# An antibody Fv against the RNA-binding protein YhbY

The binder covered two patches of YhbY, a ribosome assembly protein from a gammaproteobacterium. One was a charged helical face near the N-terminus, rich in arginine and lysine. The other was the C-terminal tail, a mix of charged and hydrophobic side chains running through a short helix into a loop.

Target sequence: MPSTQPPQQQPQEKPNPREAKRMRAIGHKLHPLVIVGDKGASDAVLAELDRALTDHELIKVRVNLPREERVAELQRLKERSGAHIVQATGRVALLLRKARKPKAHLSNLLREF

Starting Fv: VH: EVQLQQSGAELVKPGASVKLSCTASGFTITDYFMHWVKQRPEKGLEWIGRIEPGKGEKKYDPKFQDKATITADTSSNTAYLQLSSLTSEDTAVYYCAGQGTLGMDYWGQGTTLTVSS VL: DIQMTQSPASLSASVGETVTITCRASGNILIGLAWYQQKQGKSPQLLVYNADKLADGVPSRFSGSGSGTQYSLKINSLQPEDFGSYYCQHHFKAPRTFGGGTKLEIK

The predicted pose of the binder on its target:
């Protein structure tokens, strides 16, 4: 009887086009915080991703894989973290997962440019 | 439940300095940005600056760069605004505000500063 | 620095009417705009942030809109408690400058 679904960060926080534009502008100034190596994301890297999203809400990740593997791995990161992909360019992607009680000094969404 | 309590009214002479305080209850200032705003009756609201109390990072409007110093004491959950070399132009109500969203969500009651020659 | 031009400076309207207050930014603020209400003798209160997000407890008769450099606050079906002053403020970058304000009087 237990249909266990992963904990969900539901899509109601999906950014509209104007919000996404602002987030991409923020992302331009961010450095990759989480790096996925050539073997893909380990459980330790996924835990690091979860902590980074919880703290900062909007983060840049680097995926050091060949192009075909990068697309699949990025989708896996999205599914495992519940984040939205705001932008993906080359080896980097901008991921969003809004916190219920964000801390202004940690969140990349709450600081002026 | 959330409150910002500001220090009482000040009457000071030109050339003096004053330090205004803003004590938070119901939240911890290290999780927020703390802002200061000036209001003269005919001039509306003017943003002075803000501090990130956890890291101590500050931003000021250039108009106040040489007038105002914003500090915080995390152990007393208090933000401060120091104003130096006071003139009659500094006569105003000064508000502190806490930012939990991108807006300034929580406001103190204001402190009236009167600079009288 | 980004300057905010708010209009009108004053406005009279009757209870039940709809009014609109506007702000123009001197540069693109990427929806980084807040609106505040200040009733006579009181502290300002946040109404809107991110151009169109209502702060907690704000009645739905208030709405914000806009993008780029042009923003508006709309108040539908004015109530007597809506009397007071309204300010926009951008929150795009420091300094977070305010508009000049709009005094709303109820006829």

Residues are numbered sequentially along each chain, without an antibody numbering scheme. All structures were computed, so every effect on binding described here is a prediction and none was measured.

At the start, the light chain met the target's helix at R18, E19, K21 and R22, and also its terminal F113. The heavy chain followed the target's tail from K103 to E112. Each mutant was built from, and compared with, the best design at that point, called the parent.

## The heavy-chain loops and light-chain CDR1

The first mutant combined F to W at heavy-chain position 33 with L to F at light-chain position 30. F33 had rested against target A104 and R111, and L30 against target K21 and R22. The binder bearing both swaps was predicted to engage the target far less tightly than the parent. It could not be placed reliably on the target. Both side chains had grown, so crowding was plausible, but this mutant could not separate their effects.

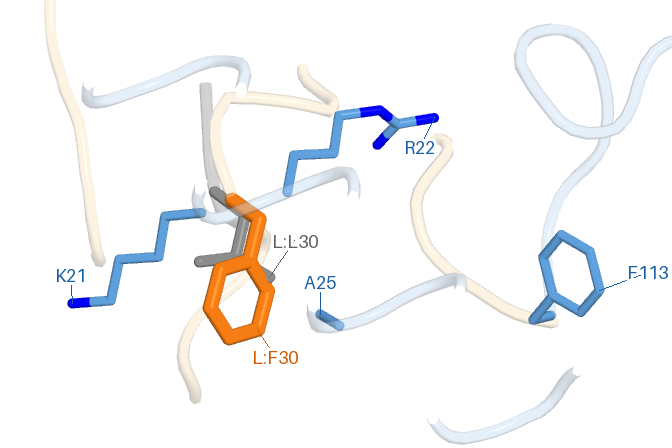
Light-chain L to F at position 30 near target K21, R22, A25 and F113, with the old side chain gray, the new one orange and target residues blue. In every panel, a dashed line is a polar contact in that particular model; the text follows the consensus of the predictions, so the two can differ.

At heavy-chain position 55, K was changed to Y. The lysine had sat close to target R111, which carries the same charge. The swap hurt predicted binding badly and left the binding mode uncertain. Removing a repulsion might have been expected to help, and the contacts did not explain the loss.

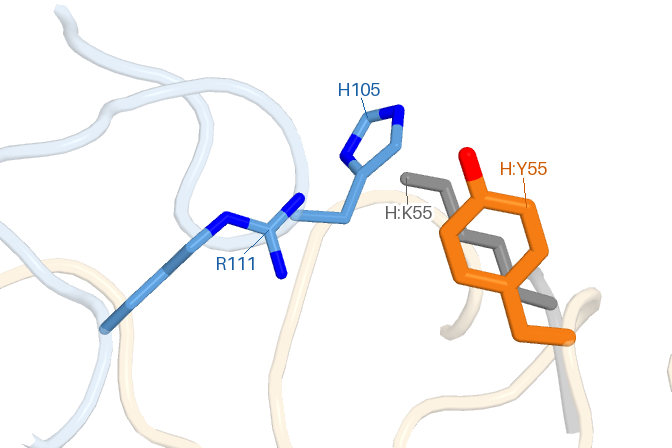
Heavy-chain K to Y at position 55, with target H105 and R111.

Next, L to F at light-chain position 30 was made alone, replacing the leucine beside target K21 and R22. This variant was predicted to bind the target worse. The ring kept both neighbors and reached target A25, and a few heavy-chain contacts appeared. However, heavy-chain D31 lost its packing against target K103 and its backbone hydrogen bond with A104. The rigid ring may have nudged the Fv enough to disturb the far side of the interface.

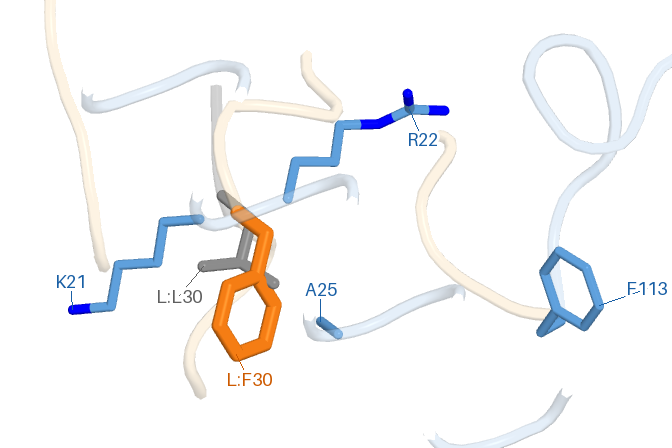
Light-chain L to F at position 30, with target K21, R22, A25 and F113.

Q to V at heavy-chain position 99 replaced a CDR3 glutamine that hydrogen-bonded to the backbone of target L110. With valine in place, modeled binding was much weaker than for the parent. No dependable complex emerged. Valine is shorter and has no polar group on its side chain, so the loss of that hydrogen bond was a likely cause.

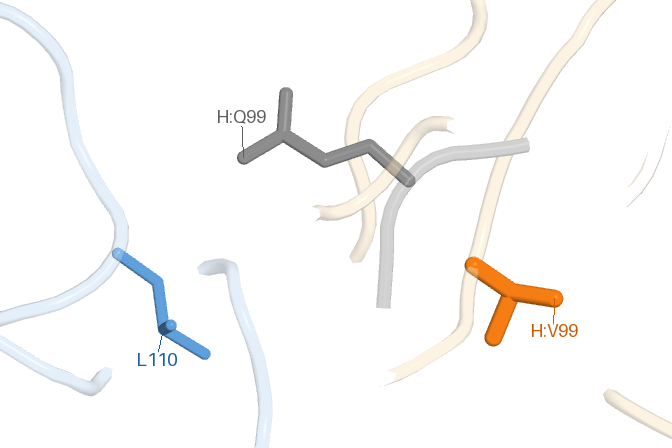
Heavy-chain Q to V at position 99, overlaid on the parent's pose with target L110.

Two heavy-chain swaps then came together, R to W at position 50 and L to I at position 102. R50 had formed a salt bridge with target E112 while lying near R111, and L102 had leaned on target L110. This binder was expected to hold the target far less tightly than the parent, and its orientation was unresolved. Tryptophan cannot make the salt bridge, and isoleucine branches closer to the backbone than leucine, so either swap could have been responsible.

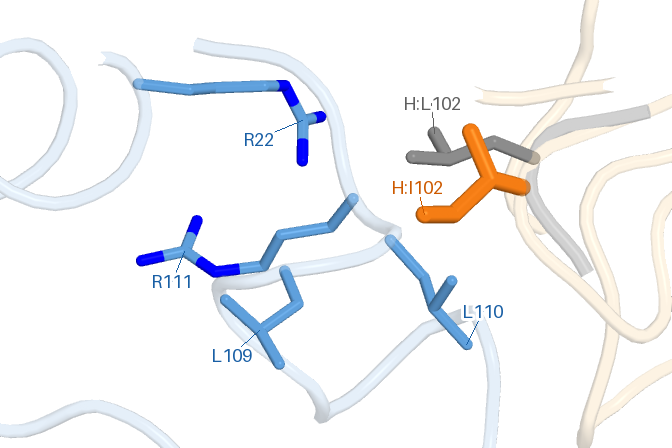
Heavy-chain L to I at position 102, with target R22, L109, L110 and R111.

L to M at light-chain position 30 again replaced the leucine that lay against target K21 and R22. The change was neutral for predicted binding. Methionine kept K21 and traded R22 for A25. Its flexible chain probably adapted to a space that suited phenylalanine less well. The parent kept its leucine.

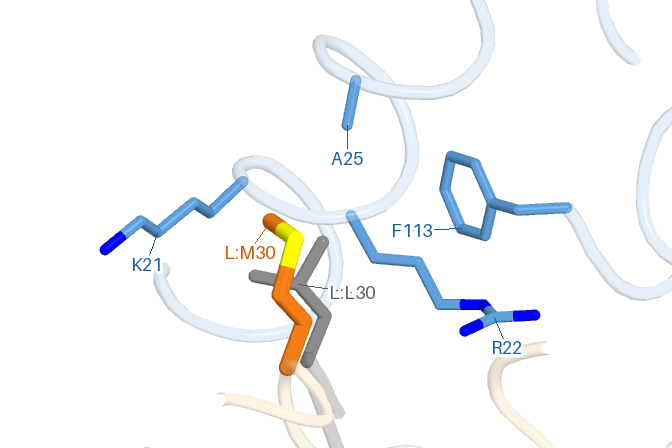
Light-chain L to M at position 30, with target K21, R22, A25 and F113.

## The CDR2 loops and the end of the target's tail

One mutant paired K to T at heavy-chain position 55 with K to H at heavy-chain position 59. K55 had been near target R111, while K59 only grazed target E112. The variant was computed to bind much worse, and the model did not settle on a placement. Both replacements of K55 had now accompanied large losses, although here the second swap could have contributed.

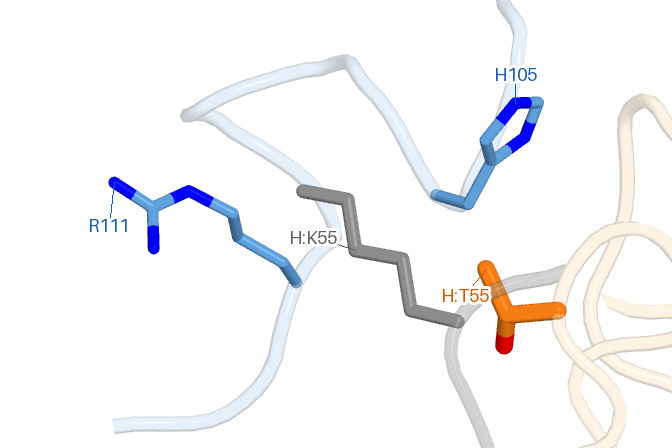
Heavy-chain K to T at position 55, with target H105 and R111.

F to Y at light-chain position 92 altered a residue that lay against target F113 and shared a backbone hydrogen bond with it. With tyrosine in place, predicted binding was about the same as for the parent. Both interactions survived, which suggested that the added hydroxyl was accommodated but had little to offer. The swap was not kept.

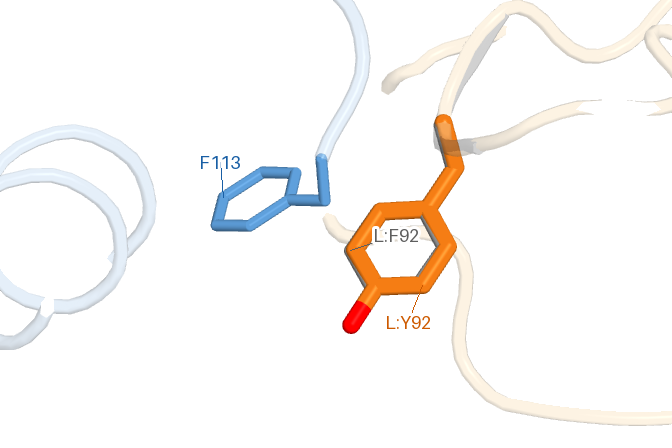
Light-chain F to Y at position 92, with target F113.

In the same light-chain loop, F to I at position 92 was combined with R to Y at position 96. F92 had been the partner of target F113, and R96 had made only marginal contact with target E112. The binder bearing this pair was predicted to engage the target far less tightly than the parent. Its position on the target was doubtful. It had given up both an aromatic ring beside F113 and a positive charge near E112, and either may have mattered.

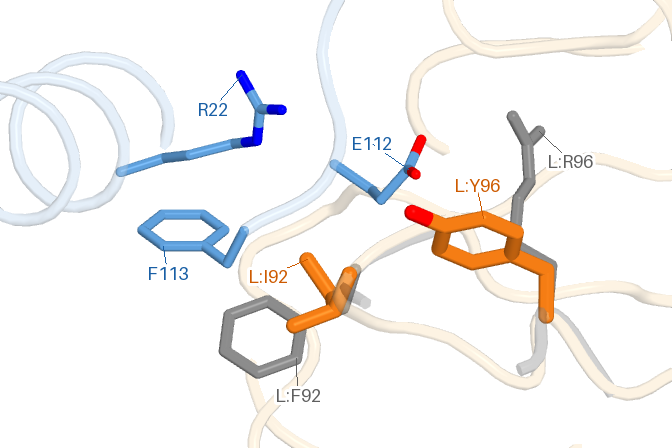
Light-chain F to I at position 92 and R to Y at position 96, overlaid on the parent's pose with target R22, E112 and F113.

Another light-chain pair was D to E at position 52 and H to K at position 91. D52 had formed a salt bridge with target R18, and H91 had just brushed target E112. Together the swaps severely hurt modeled binding, leaving no trustworthy structure of the complex. Glutamate keeps the charge but lengthens the reach, while lysine added positive charge toward an already basic target. Neither effect was isolated.

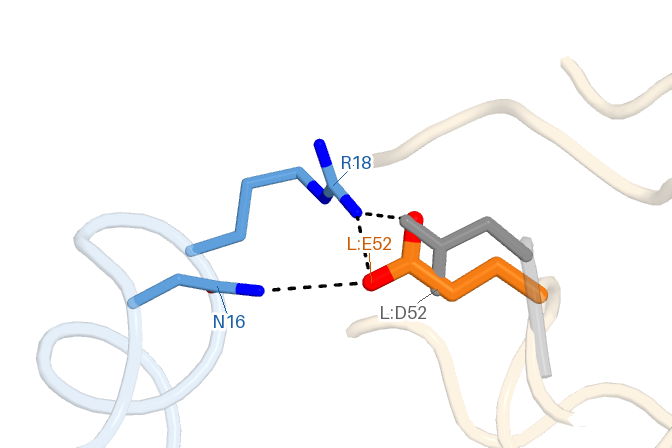
Light-chain D to E at position 52, with target N16 and R18.

R to E at heavy-chain position 50 came with K to P at light-chain position 93. R50 had bridged to target E112 beside R111, and K93 had lain against target F113. This variant was expected to bind the target much worse, and it found no well-defined seat. Reversing the charge could have favored R111, but it would also have set an acid against E112. Proline may separately have strained the loop holding light-chain F92.

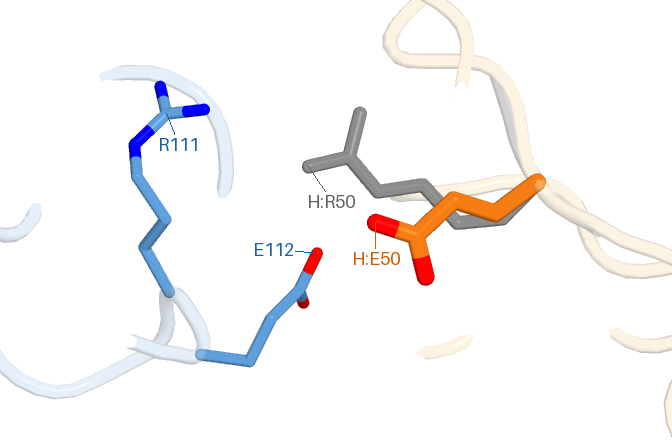
Heavy-chain R to E at position 50, overlaid on the parent's pose with target R111 and E112.

F to Y at heavy-chain position 33 added a hydroxyl to the ring that met target A104 and R111. With this swap in place, predicted binding was far weaker than for the parent. The complex could not be modeled with any certainty. Taken with the earlier tryptophan mutant, this suggested a snug site with little room for a larger or more polar ring.

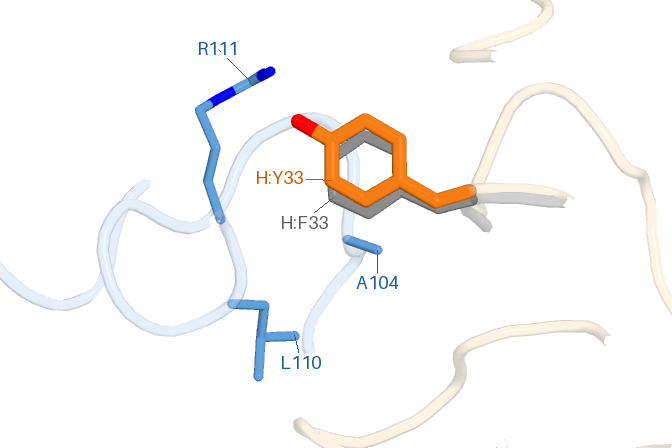
Heavy-chain F to Y at position 33, overlaid on the parent's pose with target A104, L110 and R111.

## The CDR3 loops and the target's helical face

H to N at light-chain position 91 replaced the histidine at the fringe of target E112. The binder bearing it was predicted to engage the target more tightly than the parent, and it became the new parent. N91 hydrogen-bonded to target R22. Heavy-chain K55 moved from target R111 to H105, and heavy-chain F33 gained target L110. Meanwhile heavy-chain E52 lost its salt bridge to target R111, and light-chain K93 left target F113. A neutral amide may have fitted better between the helix and the tail, although the gain could also have come from the wider rearrangement.

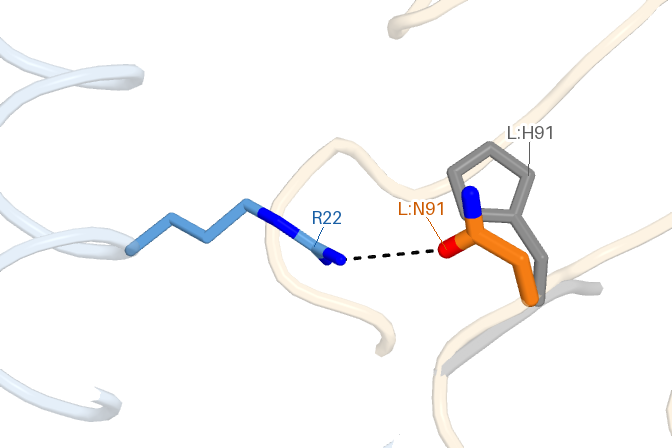
Light-chain H to N at position 91, with target R22.

The next mutant carried L to Y at light-chain position 30 and R to S at light-chain position 96. In the new parent, L30 touched target K21 and R22 and hydrogen-bonded to R22 through its backbone, while R96 formed a salt bridge with target E112. The double change hurt predicted binding greatly. Y30 kept the leucine's contacts and added target A25, but S96 scarcely reached E112. Despite a few new heavy-chain contacts, heavy-chain D31 again lost its packing with target K103 and its hydrogen bond with A104, as it had with phenylalanine at light-chain position 30. The ring and the missing salt bridge probably both played a part.

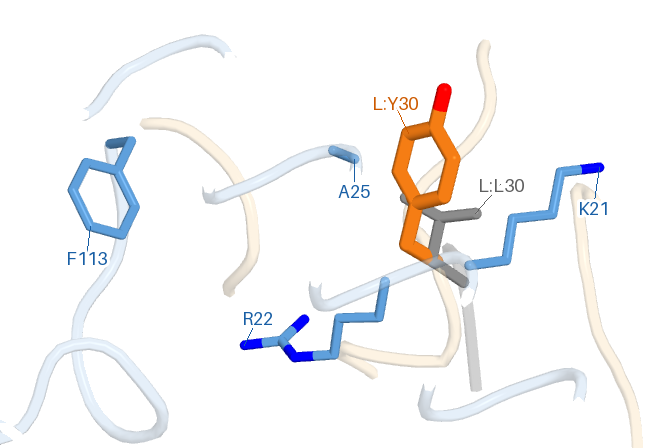
Light-chain L to Y at position 30, with target K21, R22, A25 and F113.

G to F at heavy-chain position 100 was then combined with G to D at light-chain position 32. The heavy-chain glycine had been in faint contact with target P102 and L110, and the light-chain glycine with target R22. The variant was predicted to bind the target better, and both swaps were carried forward. D32 lay against R22 and formed a salt bridge with it, whereas F100 only skimmed target A104 and L110. Heavy-chain D31, Y32 and F33 gained contacts with target A104 or H105, while a few others lapsed, including light-chain L30's hydrogen bond to R22. The new charge pair was the most visible explanation, but neither swap was tested alone.

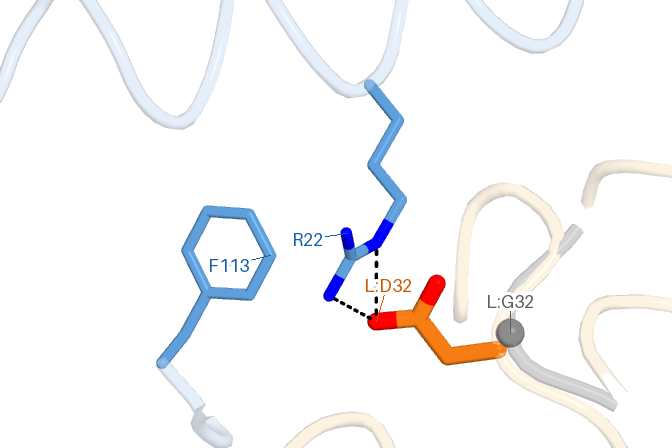
Light-chain G to D at position 32, with target R22 and F113.

K to L at heavy-chain position 59 replaced a lysine that lightly touched target E112 and F113. With leucine in place, computed binding was about the same as for the parent, which was retained. L59 made only a glancing contact with E112, so the position appeared peripheral. This hinted that K55 had mattered more in the earlier double mutant, though the parent and the replacement both differed.

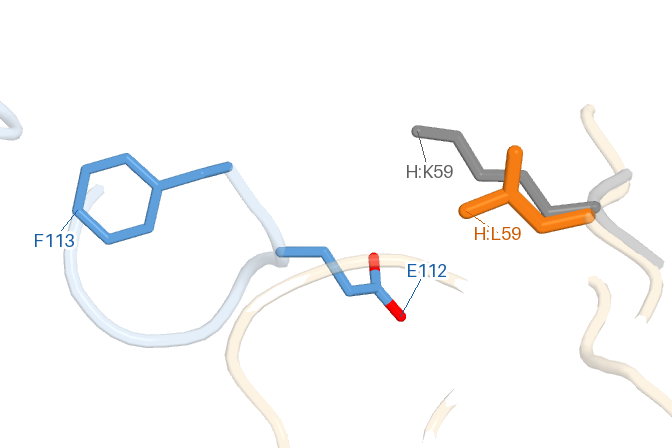
Heavy-chain K to L at position 59, with target E112 and F113.

K to H at light-chain position 53 changed the lysine that formed a salt bridge with target E19. This binder was predicted to engage the target far less tightly than the parent. H53 made no lasting contact and the Fv shifted, separating light-chain I31 from target R22, light-chain L30 from target F113 and heavy-chain L102 from target R111. Histidine is shorter and mostly uncharged at neutral pH, so it probably could not maintain a bridge that had helped to position the whole binder.

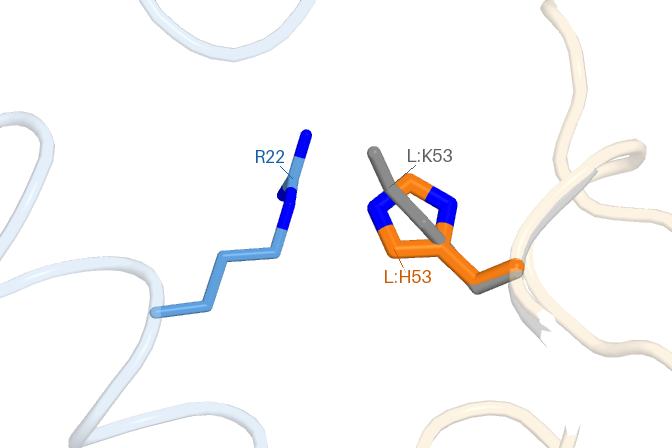
Light-chain K to H at position 53, with the parent overlaid on the mutant's pose and target R22 drawn.

N to Q at light-chain position 91 lengthened the asparagine, which in this parent no longer bonded to target R22 and only grazed E112. The change was neutral for modeled binding and was not kept. Q91 likewise grazed E112. Heavy-chain K59 moved against target E112, while heavy-chain L102 lost target R111 and light-chain L30 lost target K21. Either amide seemed acceptable here, even without a direct hydrogen bond to the target.

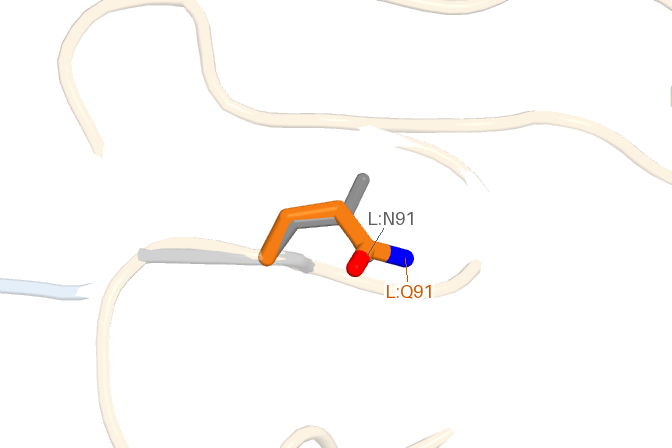
Light-chain N to Q at position 91, with no target residue close enough to be drawn.

## The interface as a whole

The best design carried H to N at light-chain position 91, G to D at light-chain position 32 and G to F at heavy-chain position 100. It was predicted to bind far better than the starting Fv, and its interface was modeled with confidence.

Final Fv: VH: EVQLQQSGAELVKPGASVKLSCTASGFTITDYFMHWVKQRPEKGLEWIGRIEPGKGEKKYDPKFQDKATITADTSSNTAYLQLSSLTSEDTAVYYCAGQFTLGMDYWGQGTTLTVSS VL: DIQMTQSPASLSASVGETVTITCRASGNILIDLAWYQQKQGKSPQLLVYNADKLADGVPSRFSGSGSGTQYSLKINSLQPEDFGSYYCQHNFKAPRTFGGGTKLEIK

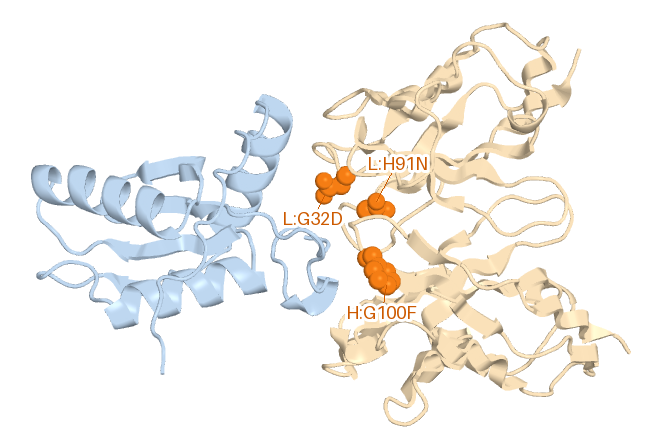
The final complex, with the target pale blue, the binder pale orange and the side chains that differ from the start as orange spheres.

On the target's helix, the predictions favored complementary charges: light-chain D52 for R18, K53 for E19 and D32 for R22, with K53 the best supported by a single swap. They also favored leucine or methionine at light-chain position 30 and a neutral amide at light-chain position 91.

Along the tail, the favored design used heavy-chain T30 and D31 to hold target K103 to H105, and heavy-chain F33 against target A104, H105 and R111. Heavy-chain Q99 bonded to the backbone of target L110, with heavy-chain L102 alongside and F100 at the margin. Heavy-chain E52 paired with target R111, and heavy-chain R50 and light-chain R96 with target E112. Phenylalanine or tyrosine at light-chain position 92 suited target F113.

The predictions argued against aromatic rings at light-chain position 30, larger rings at heavy-chain position 33, and giving up the Q99 hydrogen bond or the salt bridges. They also favored keeping heavy-chain K55, despite the like charge of target R111 beside it.